Nanobody substitutions against a Bacillota PTS EIIB domain

A helical arginine put a positive charge on this binding site, near loop glutamines and a stretch of glycine, methionine and leucine. The target was a PTS EIIB type-3 domain-containing protein from Bacillota, and the binder was a 119-residue nanobody. All structures and effects on binding described here were computed, not measured.

Target sequence: MLNIVLLCQFGASTGMLAERIKTAAAKRGEEAIVNAYSFSRIRDVIDGADVILLGPQIRFQKAALEKEYADKGVPFTVIDTQAYGMLNGDRIYSDAKARIEEYNKG

Starting nanobody, numbered sequentially like the target: QVQLVESGGGLVQAGGSLRLSCAASGSVSIIIFSGWYRQAPGKQRELVATILLGGFTEYADSVKGRFTISRDNAKNTVYLQMNSLKPEDTAVYYCRHIVLEGSDVYDYWGQGTQVTVSS

Predicted complex (target, then binder):
């Protein structure tokens, strides 16, 4: 069961996107834990995460977060901007799985 | 190059209404995200309303049922209708667009418009 952590700005979009990604997993016969947090909460939520998804509004934080949390063994990726705008949970779930697979090969 | 200009702020009594506008000048490609933020004196800037490319909207709990975000694509303008205003809504209001131009993603911010709600 994948644990997918979304980091966004606090405010409006967190619950909708998490639900769309959970729905995408369920459509594939898969179970995923999907929760959204402010990016400032990363220290509290990164342990046990299989992937960190960054909203495009905080995309500039990726490099610094990857460096700070390099020892956690958790891949980061920025959500595709167009998929984010359309709340395309299927695309975002597929990209998250692809990022995990890529990370595990390296 | 895109510039965002907010308008519609001002002084209003509690219970009143205002409509903010955020007009985009220049050639605007795909606007993925439009948001209204506010910052009261001594406080951090907070997101209060969003509208996404797909038309999905979301609101901060403190403004739900009172504020409505909308857009007019023909005019390249995003609106914030603010009803039942309270003194705690007093802030500078900023609009933000996240824009996709080809493969590049850009942020644009307006200069802000003051909203003051008197008791």
């Amino acid at each position: 069961m994948l644990n997918i952590v979304l980091l966004c700005q606090f405010g409006a979009s967190t619950g909708m996107l998490a639900e769309r990604i959970k729905t995408a997993a369920a459509k594939r016969g898969e179970e995923a834990i999907v929760n959204a947090y402010s990016f400032s909460r990363i220290r509290d939520v990164i342990d046990g995460a299989d992937v960190i998804l960054l909203g495009p509004q905080i995309r500039f934080q990726k490099a610094a977060l990857e460096k700070e949390y390099a020892d956690k063994g958790v891949p980061f990726t920025v959500i595709d901007t167009q998929a984010y705008g359309m709340l395309n949970g299927d695309r975002i779930y597929s990209d998250a799985k692809a990022r995990i697979e890529e990370y595990n090969k390296g | 190059q895109v510039q965002l200009v907010e308008s519609g702020g001002g002084l209003v009594q509690a219970g009143g209404s205002l409509r903010l506008s955020c007009a985009a000048s220049g050639s605007v490609s795909i606007i993925i995200f439009s948001g209204w933020y506010r910052q009261a004196p001594g406080k951090q800037r907070e997101l209060v309303a969003t509208i996404l490319l797909g038309g999905f909207t979301e609101y901060a709990d403190s403004v739900k049922g009172r504020f409505t975000i909308s857009r007019d694509n023909a005019k390249n303008t995003v609106y914030l209708q603010m009803n039942s205003l309270k003194p705690e809504d007093t802030a500078v209001y900023y609009c933000r667009h996240i824009v996709l131009e080809g493969s590049d993603v850009y942020d644009y911010w307006g200069q802000g418009t003051q909203v003051t709600v008197s008791s």

In the starting model, the binder's CDR2 lay against target G85, M86 and L87, its CDR3 met Q57 and R59, and its framework Y37 hydrogen-bonded to Q9. Each design was compared with the baseline, the best design up to that point. Substitutions always refer to the binder.

G54F/D107E was predicted to loosen binding greatly. G54 in CDR2 had made a backbone hydrogen bond with target G85, and D107 in CDR3 a salt bridge with target R59. The variant could not be placed reliably, and either the added ring or the longer acid could have been responsible.

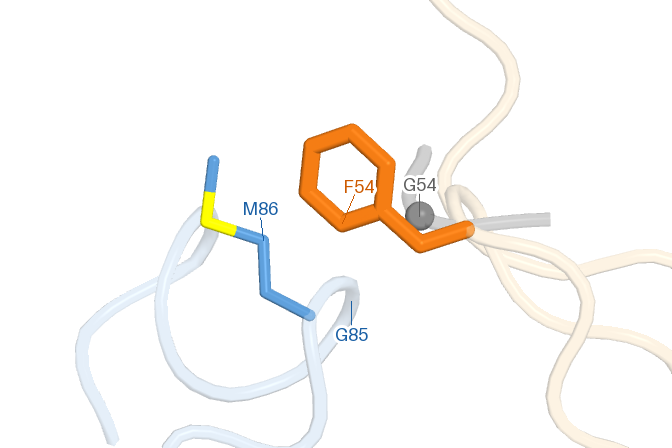
G54F near target G85 and M86, with the old side chain gray, the new one orange and target residues blue. Here and below, any dashes link polar atoms that lie close in one sampled model; a bond that most other predictions lack is treated as absent in the text.

V105W brought a large loss in computed affinity. This CDR3 valine had rested against target R59 and T81, its backbone hydrogen-bonding to R59. No dependable complex emerged with tryptophan, which was probably too bulky for the space.

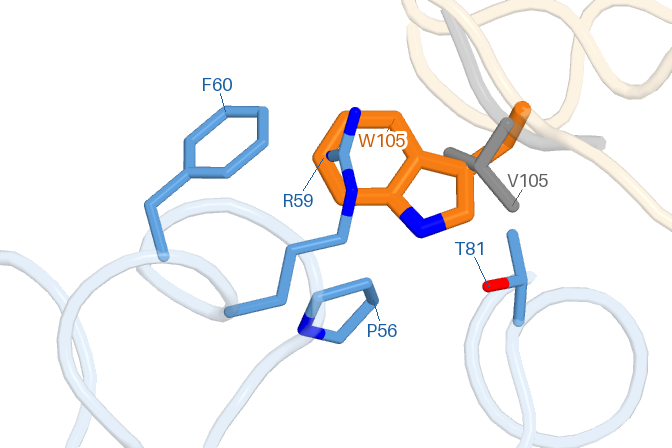
V105W laid onto the earlier design's pose, with target P56, R59, F60 and T81.

The binder bearing I31F/F33W in CDR1 was expected to hold the target about as tightly as the baseline. Position 31 made no lasting contact with either side chain. Tryptophan settled against target Q57, which F33 had only grazed, but binder L53 lost its backbone bond to G85, so gains and losses may have cancelled.

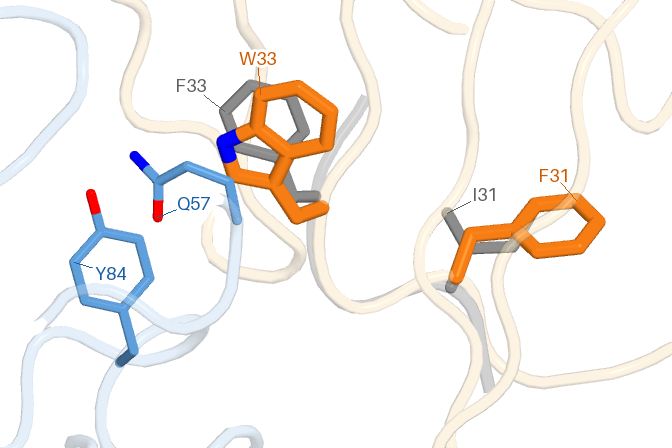
I31F/F33W with target Q57 and Y84.

For R96L, the prediction was much poorer binding. The CDR3 arginine had hydrogen-bonded to target Q9 and to the backbone of Q57, while also lying against Q57. A leucine side chain cannot make such bonds, which likely explained the lack of a trustworthy model.

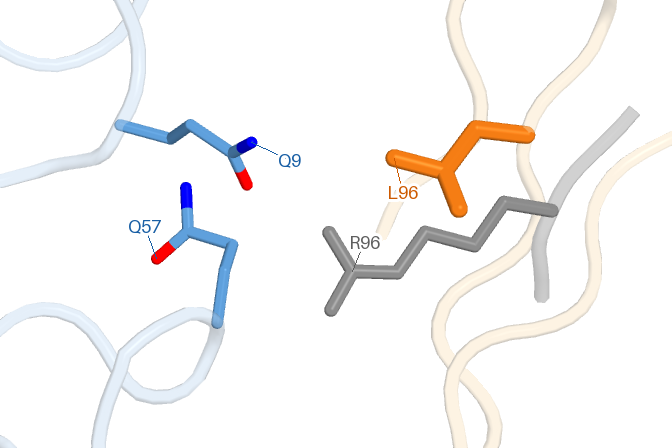
R96L with target Q9 and Q57.

Modelling suggested that G54A/Y106D tightened binding. A54 kept the backbone bond to target G85 and added contact with M86, while position 106 in CDR3 only skimmed R59 before and after. Elsewhere, binder T50 gained contact with F10 and L52 with Y84, although L53 lost its backbone bond and F56 some packing. The methyl plausibly filled a small gap, but the new acid near target R59 may also have helped. Both substitutions entered the baseline.

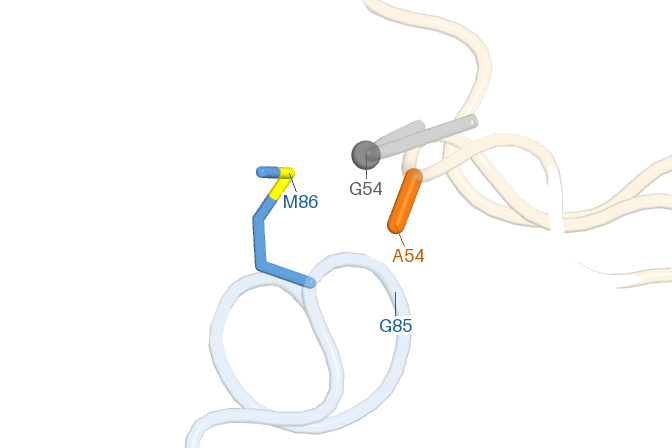
G54A with target G85 and M86.

S34T/E58Q gave a gain in predicted affinity. Position 34 in CDR1 still had no consistent contact, and Q58 in CDR2 lay against target F10, as E58 had in the baseline. A neutral amide may suit an aromatic neighbor better than an acid does, but the contacts did not explain the gain. The pair was carried forward.

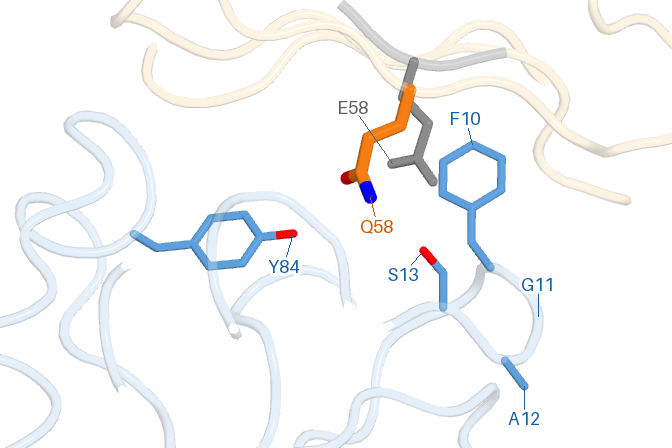
E58Q with target F10, G11, A12, S13 and Y84.

With F56L/L100Y, the modelled binder engaged the target less tightly. F56 in CDR2 had spanned target M16 and L87, whereas leucine reached only L87. In CDR3, tyrosine hardly met Q82, which L100 had rested against. Binder L52 and V105 also lost contacts, so thinner packing was a likely cause, though neither substitution was isolated.

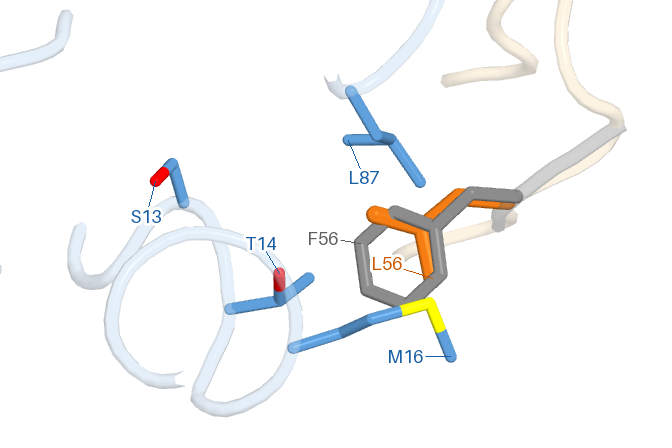
F56L with target S13, T14, M16 and L87.

Y59D left predicted binding essentially unaffected. This binder CDR2 position only brushed target F10 with either side chain, so the ring apparently contributed little. Binder V105 lost contact with target R59 at no evident cost, and the baseline kept its tyrosine.

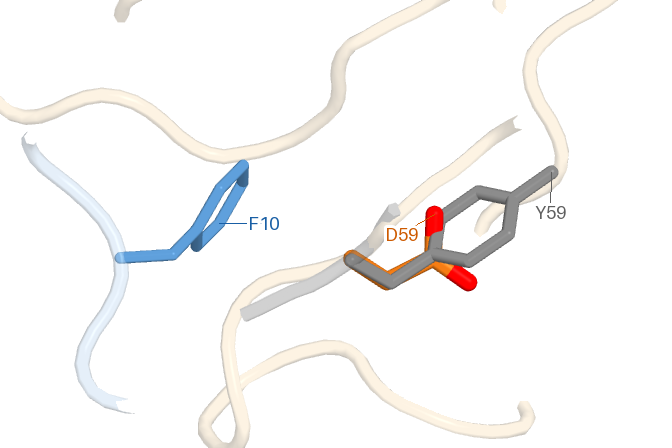
Y59D with target F10.

The computed complex indicated that I98A/D107T loosened binding sharply. I98 in CDR3 had lain against target Q57 and D107 had paired with R59, but neither replacement kept a stable contact. The binder shifted, breaking the hydrogen bonds from its Y37 to Q9 and its R96 to Q57. Lost packing and lost charge could both have mattered.

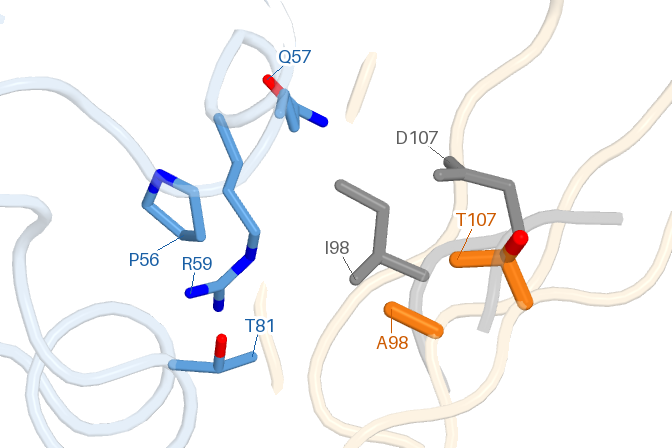
I98A/D107T with target P56, Q57, R59 and T81.

V105Y showed a loss in modelled affinity. Tyrosine kept the contact with target T81 and hydrogen-bonded to the backbone of Q82, but gave up valine's packing and backbone bond with R59. Together with the tryptophan result, this suggested that large rings fitted poorly here, even when they found a new bond.

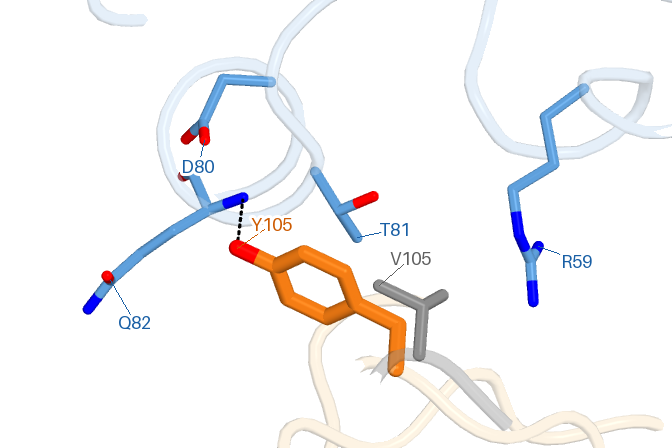
V105Y with target R59, D80, T81 and Q82.

The I32R binder was predicted to grip less tightly than the baseline. I32 in CDR1 had sat against target T81. In a different binding orientation, arginine hydrogen-bonded to S13 and the backbones of Y84 and G85, and touched L87. These bonds apparently did not make up for leaving the original arrangement.

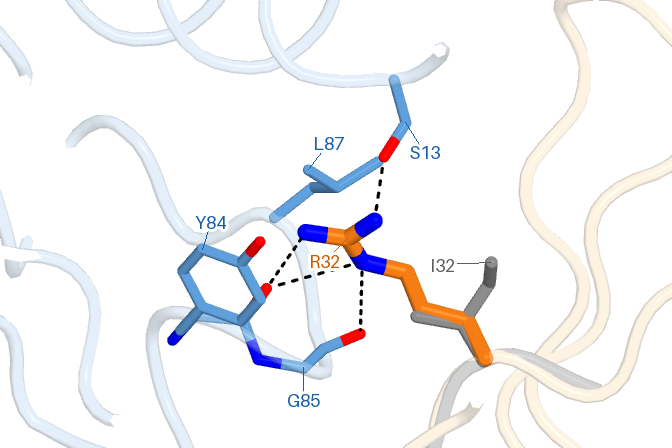
I32R with the old binder laid onto the new pose, showing target S13, Y84, G85 and L87.

The computed result for F56P/Y59W was poorer binding. Proline still touched target M16 and L87, and tryptophan only grazed F10, so the contacts offered no clear explanation. Proline's smaller surface or constrained backbone may have been costly, but the tryptophan could not be excluded.

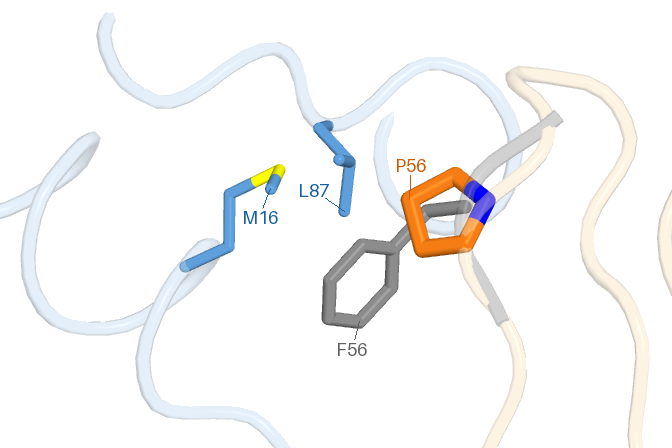
F56P with target M16 and L87.

In the model, A54F weakened binding severely. Alanine had fitted against target M86 while its backbone bonded to G85, and phenylalanine yielded no credible placement. Such a close backbone approach probably left no room for a ring. This substitution stood alone, so the ring could also have sufficed to upset G54F/D107E.

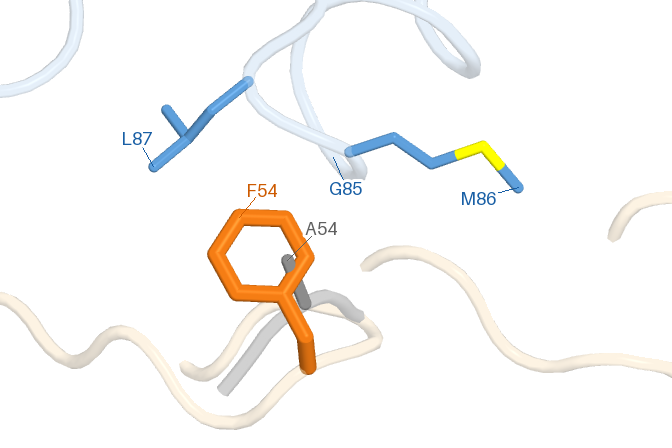
A54F with target G85, M86 and L87.

L53V produced a gain in computed affinity. Valine kept this CDR2 position's contacts with target G85 and M86, and binder L100 newly reached T81. The shorter side chain, branched next to the backbone, may have let the binder seat more snugly. V53 joined the baseline.

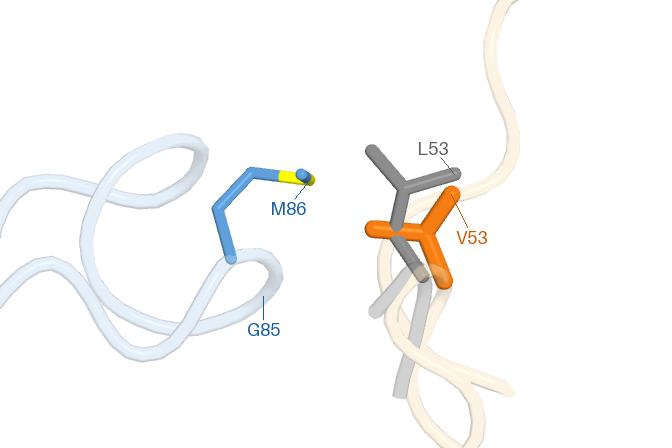
L53V with target G85 and M86.

The binder carrying A54R/Y59R was expected to engage far less tightly. No reliable complex formed to replace A54's interactions with target G85 and M86 or Y59's glancing contact with F10. Crowding at position 54 would fit the phenylalanine result, although the second arginine might have contributed.

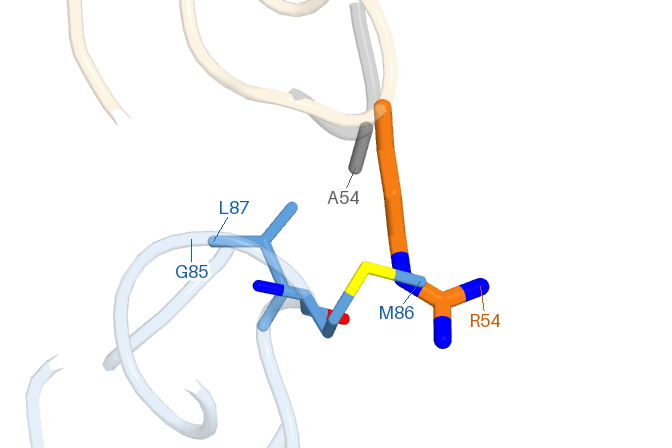
A54R laid onto the earlier design's pose, with target G85, M86 and L87.

F33Y/L52I made little difference to predicted binding. Tyrosine lay against target Q57 as phenylalanine had, and isoleucine in CDR2 kept leucine's contacts with Y84, G85 and L87. Binder A54 gained contact with L87 as F56 lost it. These conservative changes seemed to preserve the fit and were not adopted.

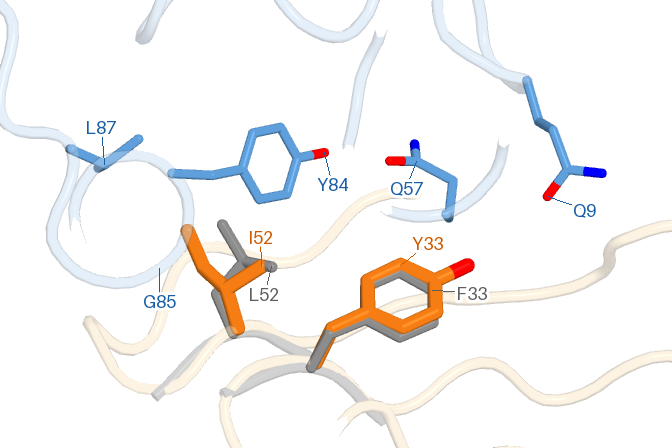
F33Y/L52I with target Q9, Q57, Y84, G85 and L87.

Modelling indicated that D107E alone loosened binding greatly. Aspartate had formed the salt bridge with target R59, and with glutamate the binder's position became uncertain. Since the charge was unchanged, the extra methylene probably spoiled the geometry of the pairing.

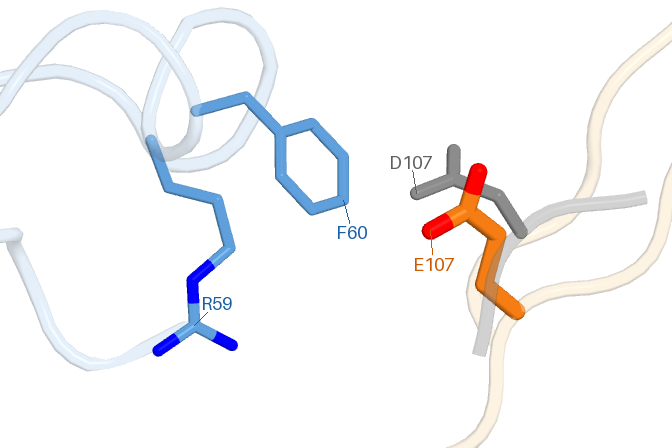
D107E with target R59 and F60.

I32L came with a loss in predicted affinity. Leucine kept the contact with target T81 and added Q82, but binder L100 lost its hold on both. The differently branched side chain may have displaced its CDR3 neighbor from a shared surface.

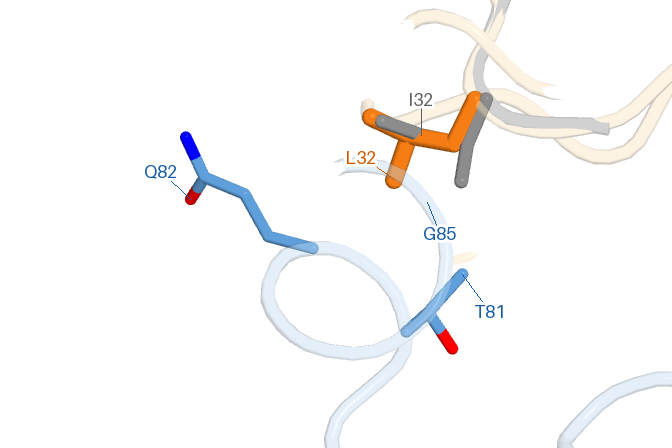
I32L with target T81, Q82 and G85.

The V53I binder was modelled as holding about as tightly as the baseline, which kept its valine. Both side chains lay against target G85 and M86. Both also branch at the beta carbon, unlike leucine, suggesting that branching mattered more than size here.

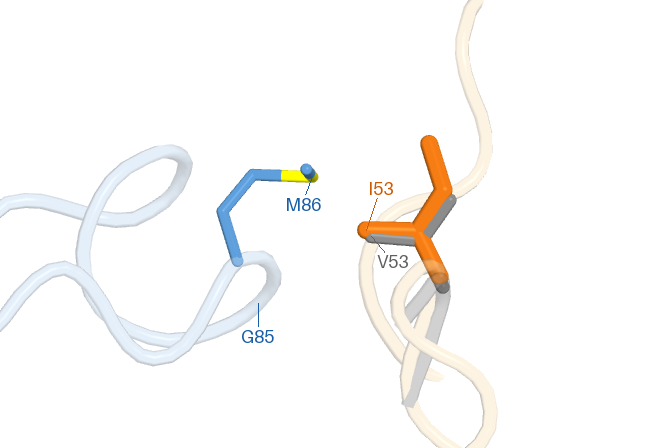
V53I with target G85 and M86.

The best design overall carried S34T/L53V/G54A/E58Q/Y106D. It was predicted to bind far better than the starting nanobody, with moderate confidence in the modelled interface.

Final sequence: QVQLVESGGGLVQAGGSLRLSCAASGSVSIIIFTGWYRQAPGKQRELVATILVAGFTQYADSVKGRFTISRDNAKNTVYLQMNSLKPEDTAVYYCRHIVLEGSDVDDYWGQGTQVTVSS

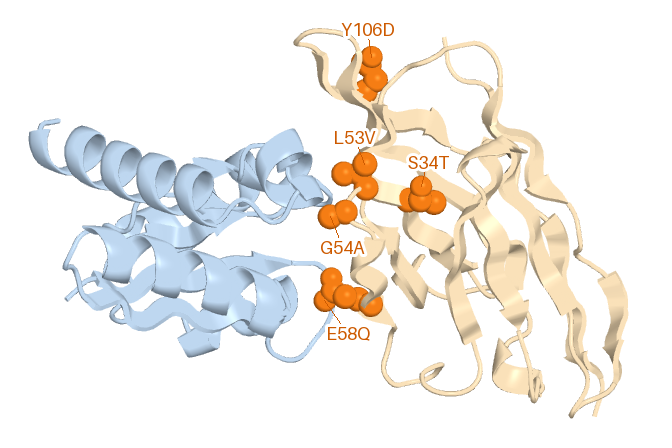
The whole final complex, with the target pale blue, the binder pale orange and side chains that differ from the start as orange spheres.

For this target, the predictions favored a CDR3 that kept aspartate at binder position 107 to pair with target R59, and arginine at 96 to bond with the Q57 backbone despite the like charge of R59 nearby. Compact hydrophobic side chains surrounded these: binder I98 on Q57, V105 on R59 and T81, I32 on T81, and L100 on T81 and Q82.

Along target Y84 to L87, the models favored a closely fitted CDR2, with leucine or isoleucine at binder position 52, valine or isoleucine at 53, a small residue at 54 bonding to the G85 backbone, and F56 spanning M16 and L87. Binder Y37 bonded to target Q9, while L47, T50 and Q58 covered F10. Support for A54 and Q58 came only from paired substitutions.

Binder positions 31, 33 and 59 tolerated some changes without a predicted gain. The predictions argued against bulk at 54, large rings at 105, leucine at 96, arginine or leucine at 32, and even the modest lengthening of aspartate to glutamate at 107.